Biochemist: Which surface does this minibinder cover? The target is a YdhG-like domain-containing protein from Bacteroidota.

Target sequence: MSKDNKWKEELDLLKSIVEQKTTLQHTIKWGIDVYTFKGHNIIGICGFKNYFGIWFYNGVFLKDPKNVFINAQEGKTKALRQWRLNSMEEIDEKTLISYIEEAIDNEKQGKRWVAEKIDNIEITGVLADALSGNDELEAAFEKLSLSKQKEYADYIIEAKREATQISRLEKIKPLIIAGKGLNDQYKK

Starting binder: MSIFERGKKKAKRIIRRPGVPRVLQIVATIYATIQLAKEEGVSPEEDNVMILKIEYLSYPEEEKRKAIEKAKKYFKKAGEPFDEEILNL

Here is the predicted structure of the unmutated complex.
Amino acid sequence: MSKDNKWKEELDLLKSIVEQKTTLQHTIKWGIDVYTFKGHNIIGICGFKNYFGIWFYNGVFLKDPKNVFINAQEGKTKALRQWRLNSMEEIDEKTLISYIEEAIDNEKQGKRWVAEKIDNIEITGVLADALSGNDELEAAFEKLSLSKQKEYADYIIEAKREATQISRLEKIKPLIIAGKGLNDQYKK
Amino acid sequence: MSIFERGKKKAKRIIRRPGVPRVLQIVATIYATIQLAKEEGVSPEEDNVMILKIEYLSYPEEEKRKAIEKAKKYFKKAGEPFDEEILNL
């Protein structure tokens, strides 16, 4: 049975609640049912193979007194929270409306996740070449936080000469493999 | 290997770097997955593709626009087509 047919009644109920009981505006973005306030994404509603649910795009700012939120994106997203449901009986209309009203109020206050500068790290030069040519180093580097990745990228590019960049690269390889940041050797 | 895992691997090969912005990696992965699915005559719809689409929509519009522009450059460098209209499906 396709996932669309599996959760159809549940998804229809969720959409009905949102559309009839809140001021959110429905739209389709990239094939996803999204509900907005003044053009800003507030929630998305979607079905999956083994569950359906509601995604709150700035869920980090919600109090979540029912403790229903999870962050399933391996800790990569800062604000996105999801509320997973497995049956019609799990749909809690009162809680859903309350969470949406809080989300709208947060949006009115300008409480939005804004990508930090470090989320847009660009790796170039000898560091990029080294990562492309070494699967172990690449895997270890990918596991580092974006802050640590930026520290290493900046450290390499700050050197004007390629020979110095290569020397710095050799120094940081064992730190990267060990899962450490550039300055972790001073933070025992 | 699922169509998504193959798309993820292709996107990683095209970008060739692990330190790119997350949103760029998402765009490249979704595009490569849809591209492979079209070539094989199968649906690209699966949970992991939907999850990435949901995450993509959480980024600011300017960052999403930059990610698409940069993905186009990476695919061009790799000799691969990049049709932005595929992403609007």
């Amino acid at each position: 049975m396709s996932k669309d047919n599996k959760w159809k009644e549940e998804l229809d109920l969720l959409k009905s609640i949102v559309e009839q009981k809140t001021t959110l505006q429905h739209t389709i973005k990239w094939g996803i049912d999204v509900y907005t306030f003044k053009g800003h994404n507030i929630i998305g509603i979607c079905g999956f193979k083994n569950y359906f649910g509601i995604w709150f795009y700035n869920g980090v700012f919600l109090k979540d007194p029912k403790n229903v939120f999870i962050n399933a994106q391996e800790g990569k997203t800062k604000a996105l929270r999801q509320w997973r449901l497995n049956s019609m009986e799990e749909i809690d209309e009162k809680t859903l409306i309350s969470y949406i009203e809080e989300a709208i109020d947060n949006e009115k206050q300008g409480k939005r996740w804004v990508a930090e500068k470090i989320d847009n790290i660009e790796i170039t030069g000898v560091l990029a070449d080294a990562l492309s040519g070494n699967d172990e180093l690449e895997a270890a580097f990918e596991k580092l936080s974006l802050s640590k990745q930026k520290e290493y990228a900046d450290y390499i590019i700050e050197a004007k000469r390629e020979a110095t960049q290569i020397s710095r690269l050799e120094k940081i390889k064992p730190l990267i493999i060990a899962g450490k940041g550039l300055n972790d050797q001073y933070k025992k | 290997m699922s169509i998504f895992e193959r798309g993820k691997k292709k996107a990683k090969r095209i970008i060739r770097r692990p330190g790119v912005p997350r949103v760029l990696q998402i765009v490249a992965t979704i595009y490569a997955t849809i591209q492979l699915a079209k070539e094989e005559g199968v649906s690209p719809e699966e949970d992991n593709v939907m999850i990435l689409k949901i995450e993509y929509l959480s980024y600011p519009e300017e960052e999403k626009r930059k990610a698409i522009e940069k993905a186009k450059k990476y695919f061009k460098k790799a000799g691969e087509p990049f049709d932005e209209e595929i992403l609007n499906l």

Structural biologist: It covers a largely hydrophobic patch formed by target strand residues I32, C46, F48 and W55 and loop residues W30, Y57 and L80. The binder's third helix supplies most of the contacts. All structures and binding outcomes here are computed, not measured.

Biochemist: Each trial is compared with its parent, the best design so far. What happens with binder mutations I30W in helix 2 and K53Y in helix 3?

Structural biologist: A large predicted loss, so the parent stays. Both original side chains rest against target W30. The tryptophan only grazes it, while the tyrosine lies against target K29, W30 and I32. Binder L57 loses target K29 and I32, and binder I54 loses target C46. The bulkier rings may disturb neighbouring packing, but neither is tested alone.

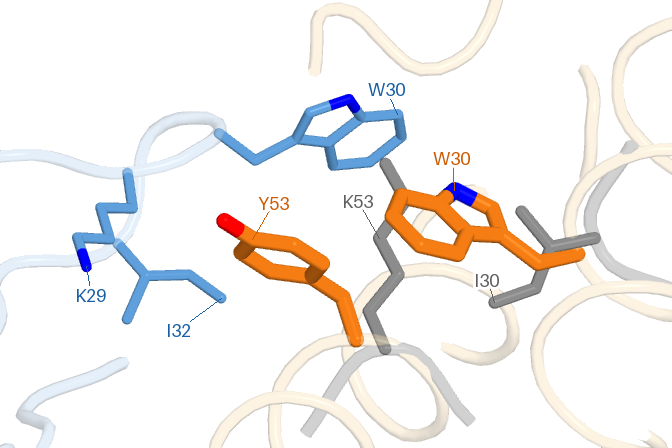
Binder K53Y and I30W near target K29, W30 and I32, with old side chains gray, new ones orange and target residues blue. Only one of the repeated predictions is pictured each time, with dashes for its possible hydrogen bonds; the text goes by what most predictions agree on, which may be fewer bonds.

Biochemist: What about R22E in helix 2, with E46D in a loop?

Structural biologist: The calculation favors the pair, and both carry forward. Binder R22 only brushes the target, whereas E22 forms salt bridges with target K76 and K78. Binder D46 has no stable contact, and binder I68 gains packing against target W30. Charge pairing plausibly helps in this pose, though the credit can't be divided.

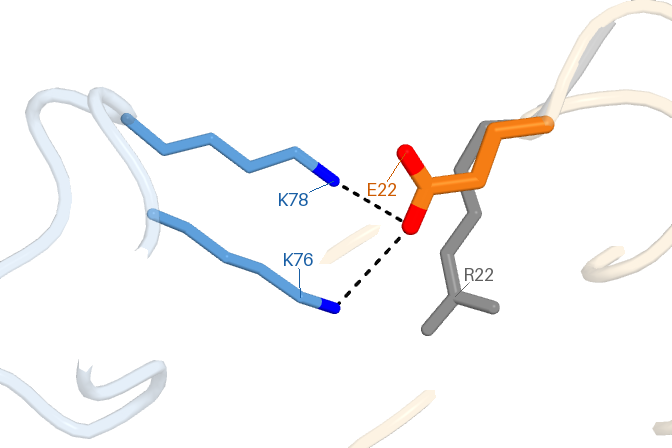
Binder R22E beside target K76 and K78, with the old binder overlaid on the new pose.

Biochemist: And P18A in a loop, L57R in helix 3 and K70R in helix 4?

Structural biologist: That is a far poorer predicted binder, and it is dropped. It has no reliable pose. In the parent, P18 and K70 lack stable contacts, but L57 nestles against target K29, I32 and Y57. I suspect the arginine, which would put a positive charge among hydrophobic groups and beside a lysine.

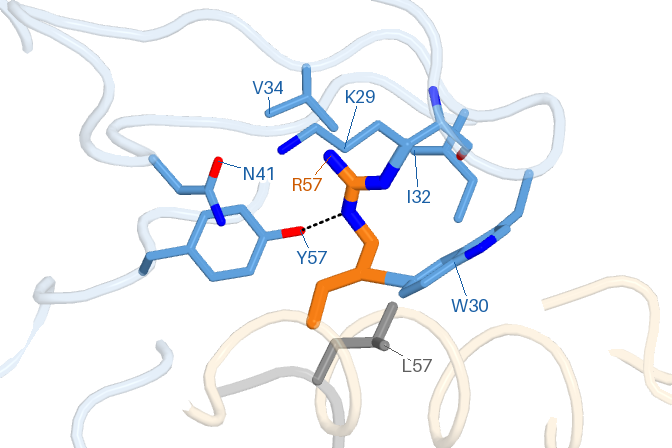
Binder L57R with target K29, W30, I32, V34, N41 and Y57.

Biochemist: How does the loop mutation E45D fare?

Structural biologist: Predicted binding is about the same, so the parent stays. Binder E45 forms a salt bridge with target K3, which the shorter aspartate scarcely reaches, while binder P18 gains contact with target F141. That bridge appears dispensable.

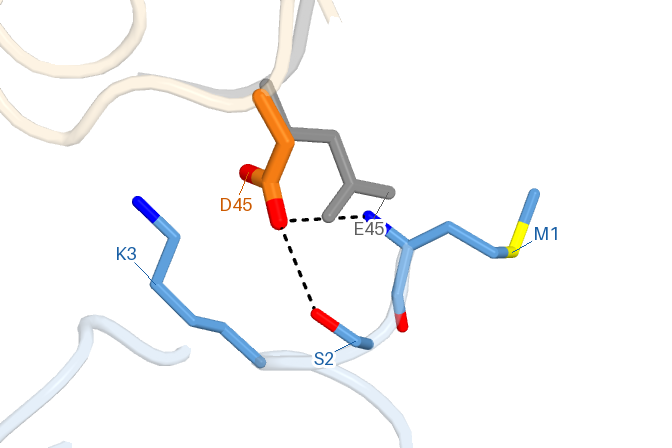
Binder E45D near target M1, S2 and K3, with the old binder overlaid on the new pose.

Biochemist: What does V20A do in the loop before helix 2?

Structural biologist: The calculation is indifferent, and it isn't kept. Neither valine nor alanine holds a lasting contact with the target.

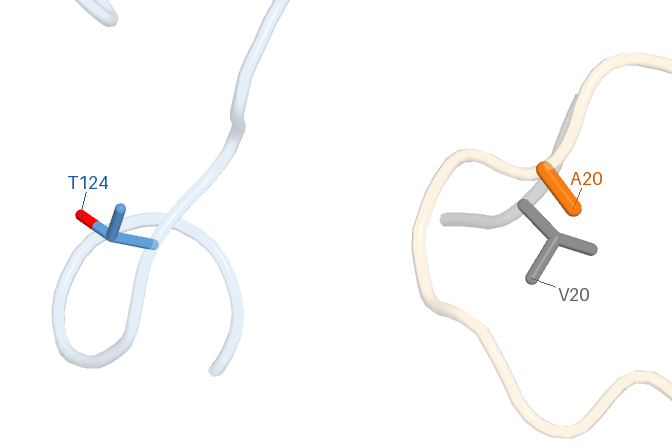
Binder V20A with target T124.

Biochemist: Suppose E45D comes with E63F in helix 4?

Structural biologist: The prediction stays level, and neither is retained. Binder D45 again gives up the bridge to target K3. Phenylalanine removes a negative charge near target D119 and touches target A115. Other contacts come and go, including the loss of binder I68 against target W30, so the effects may cancel.

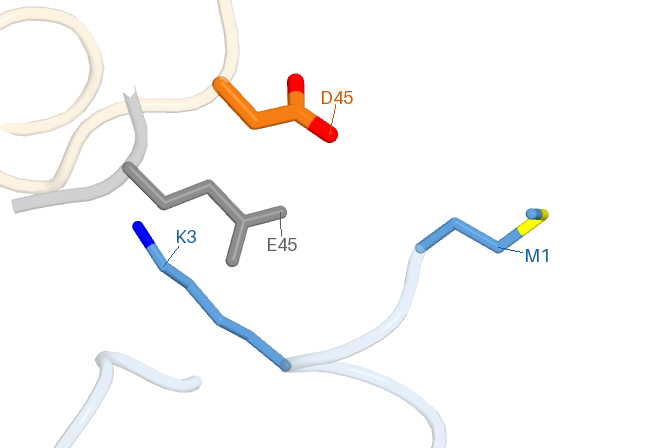
Binder E45D beside target M1 and K3.

Biochemist: How about V49M in helix 3 and K64Q in helix 4?

Structural biologist: No clear predicted gain or loss, so the parent stands. Neither new side chain engages the target steadily. The pose moves, adding contacts between the binder's tail and target W30 while helix 3 loses some with target W30, I32 and C46.

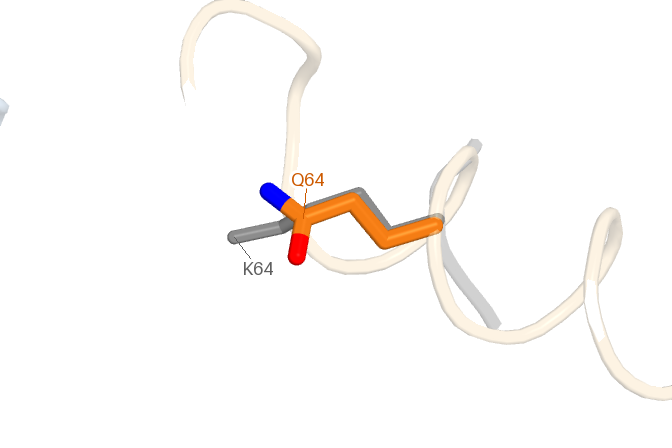
Binder K64Q, with the old binder overlaid on the new pose and no target residue near enough to draw.

Biochemist: What follows from D47L and I54L, both in helix 3?

Structural biologist: They are strongly disfavored by the calculation and discarded. Binder L47 still meets target F48 but loses aspartate's hydrogen bond to the target K49 backbone. Binder I54 sits among target C46, W55, Y57 and L80, whereas leucine reaches I32 and W55 in a shifted pose. The lost bond, the different branching or both could be responsible.

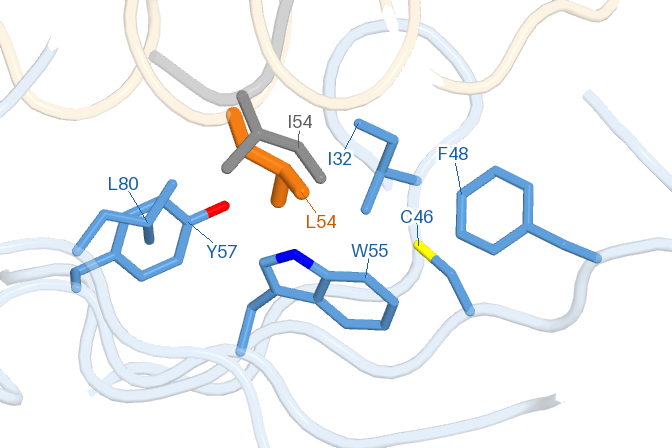
Binder I54L among target I32, C46, F48, W55, Y57 and L80.

Biochemist: And R16Y in a loop, with K70R and Y74N in helix 4?

Structural biologist: Predicted binding hardly moves, and none is kept. Binder Y16 gains packing and a hydrogen bond with target E138, while the other two have little or no contact. The contacts don't explain why that addition brings no benefit.

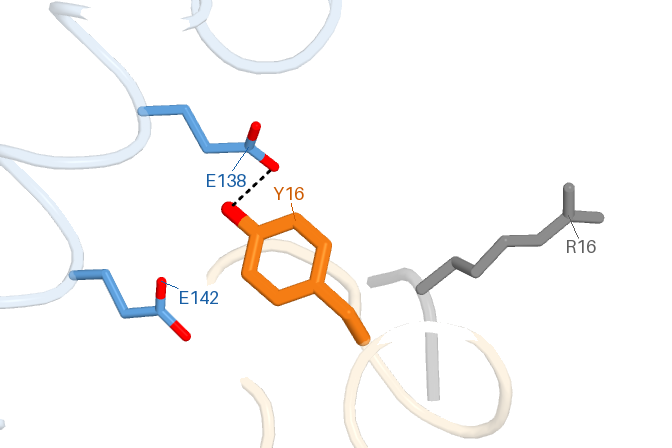
Binder R16Y near target E138 and E142, with the old binder overlaid on the new pose.

Biochemist: What about R17K in the same loop?

Structural biologist: It ties with the parent in the calculation and is left behind. The arginine has no stable partner here, and lysine, with the same charge, merely skims target I123 and T124.

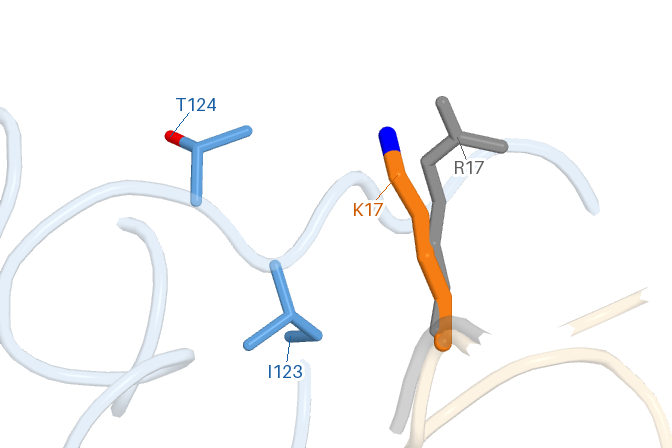
Binder R17K near target I123 and T124, with the old binder overlaid on the new pose.

Biochemist: How do D47Y, I54Q and Y56E fare in helix 3?

Structural biologist: They bring a large predicted loss, and the parent stays. The variant can't be placed with confidence. In the parent, D47 bonds to the target K49 backbone, I54 occupies the hydrophobic patch, and Y56 leans on target W30. Polar replacements at 54 and 56 probably suit those surfaces poorly, but no mutation is isolated.

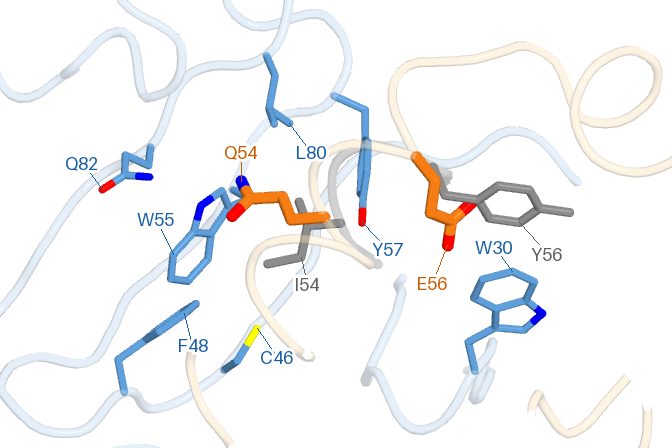
Binder I54Q and Y56E, overlaid on the earlier pose, with target W30, C46, F48, W55, Y57 and L80.

Biochemist: What happens with E22R in helix 2, M50K in helix 3 and K64Q in helix 4?

Structural biologist: A predicted gain, and this becomes the parent. Binder M50 lies against target I32, C46 and F48. Lysine keeps F48 and hydrogen-bonds to the target G47 backbone, as suits a hydrocarbon stem with a polar tip. Binder R22 gives up the salt bridges and sits near the like-charged target K76, but makes a backbone bond with target D119. Binder Q64 has no stable contact. As the pose shifts, binder K12 pairs with target E138 and E142, and binder G19 bonds to the target I123 backbone. The gain belongs to the combination, and glutamate at 22 appears unnecessary.

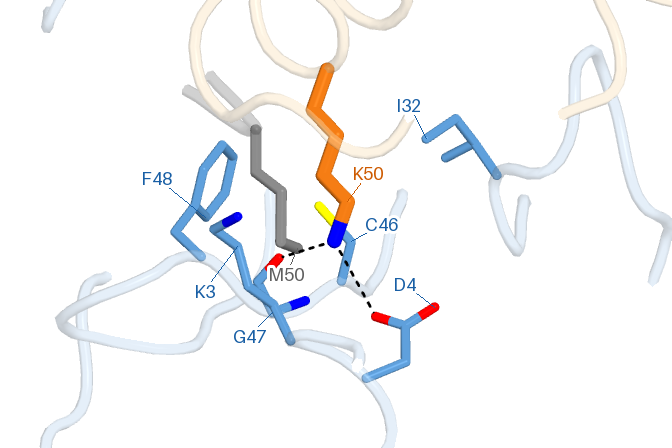
Binder M50K with target K3, D4, I32, C46, G47 and F48.

Biochemist: And Y56L alone, in helix 3?

Structural biologist: It is a better predicted binder, so it carries forward. Both side chains contact target W30. Elsewhere, binder V23 gains packing and a hydrogen bond with target N120, while binder R22 reaches target L146 and loses its close charge repulsion with K76. The smaller leucine may let the binder settle better while keeping a hydrophobic contact.

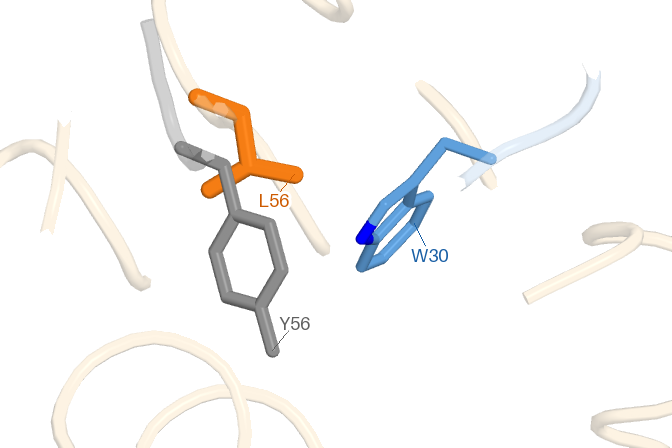
Binder Y56L beside target W30.

Biochemist: What about the loop mutations R17K and N88D?

Structural biologist: The computed outcome is essentially unchanged, so neither is adopted. Binder K17 loses arginine's salt bridge with target E122, and binder V23 loses target N120, at no apparent cost. Binder position 88 bonds to target W30 and G31 through its backbone, which aspartate preserves.

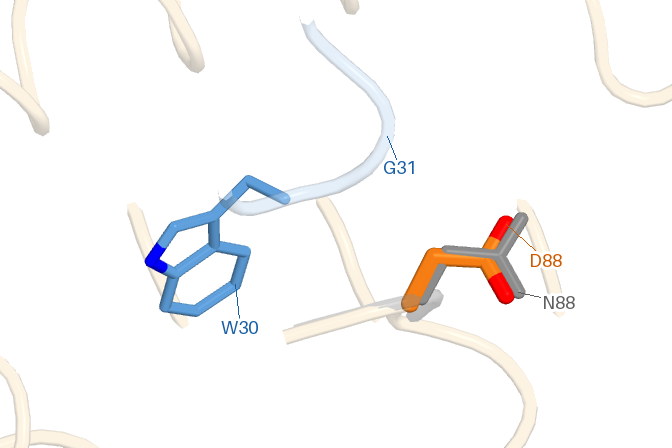
Binder N88D beside target W30 and G31.

Biochemist: And G19N in a loop, with E63R in helix 4?

Structural biologist: The calculation has no real preference, and the parent remains. Binder N19 trades glycine's bond with target I123 for one to the target L144 backbone, plus packing against L146. Binder position 63 stays peripheral. Nearby loop residues swap partners, suggesting that this edge has several comparable arrangements.

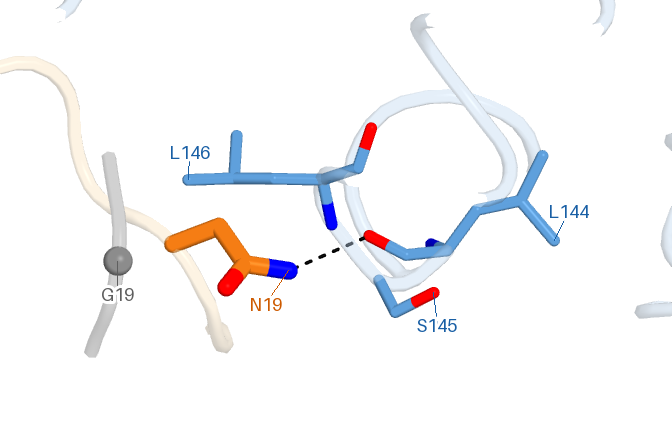
Binder G19N near target L144, S145 and L146, with the old binder overlaid on the new pose.

Biochemist: Which design ranks highest overall?

Structural biologist: The one carrying E46D, M50K, Y56L and K64Q, with arginine back at 22. It is a far better predicted binder than the start, and its interface is modelled confidently.

Final binder: MSIFERGKKKAKRIIRRPGVPRVLQIVATIYATIQLAKEEGVSPEDDNVKILKIELLSYPEEEQRKAIEKAKKYFKKAGEPFDEEILNL

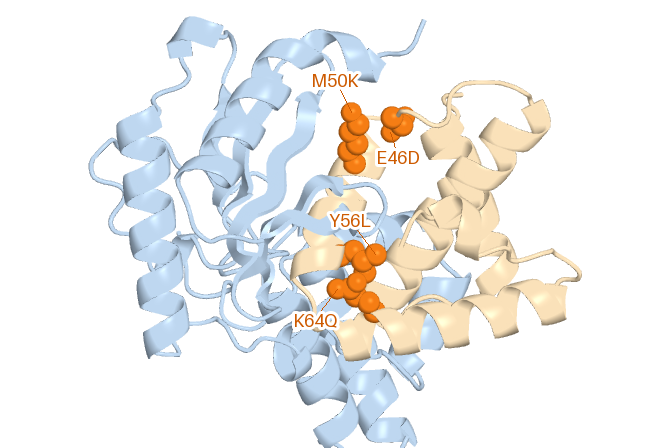
The final complex, with the target pale blue, the binder pale orange and side chains that differ from the start as orange spheres.

Biochemist: So what does this target want from a binder?

Structural biologist: The predictions favor aliphatic side chains along helix 3: I54 against target F48, W55, Y57 and L80, L57 against target K29, I32 and Y57, and leucine over tyrosine at 56 against target W30. Binder I30, K53 and the tail also surround that tryptophan. Beside target F48, the favored design uses polar D47 and K50 to bond with the target backbone. Of these preferences, only the one at 56 is tested alone.

The calculation disfavors combinations that put large rings at binder 30 and 53, introduce charge at 56 or 57, or replace D47 and I54 together. Mutations at the edges, such as binder 16, 17, 20, 45 and 63, make little predicted difference, even when they add a contact.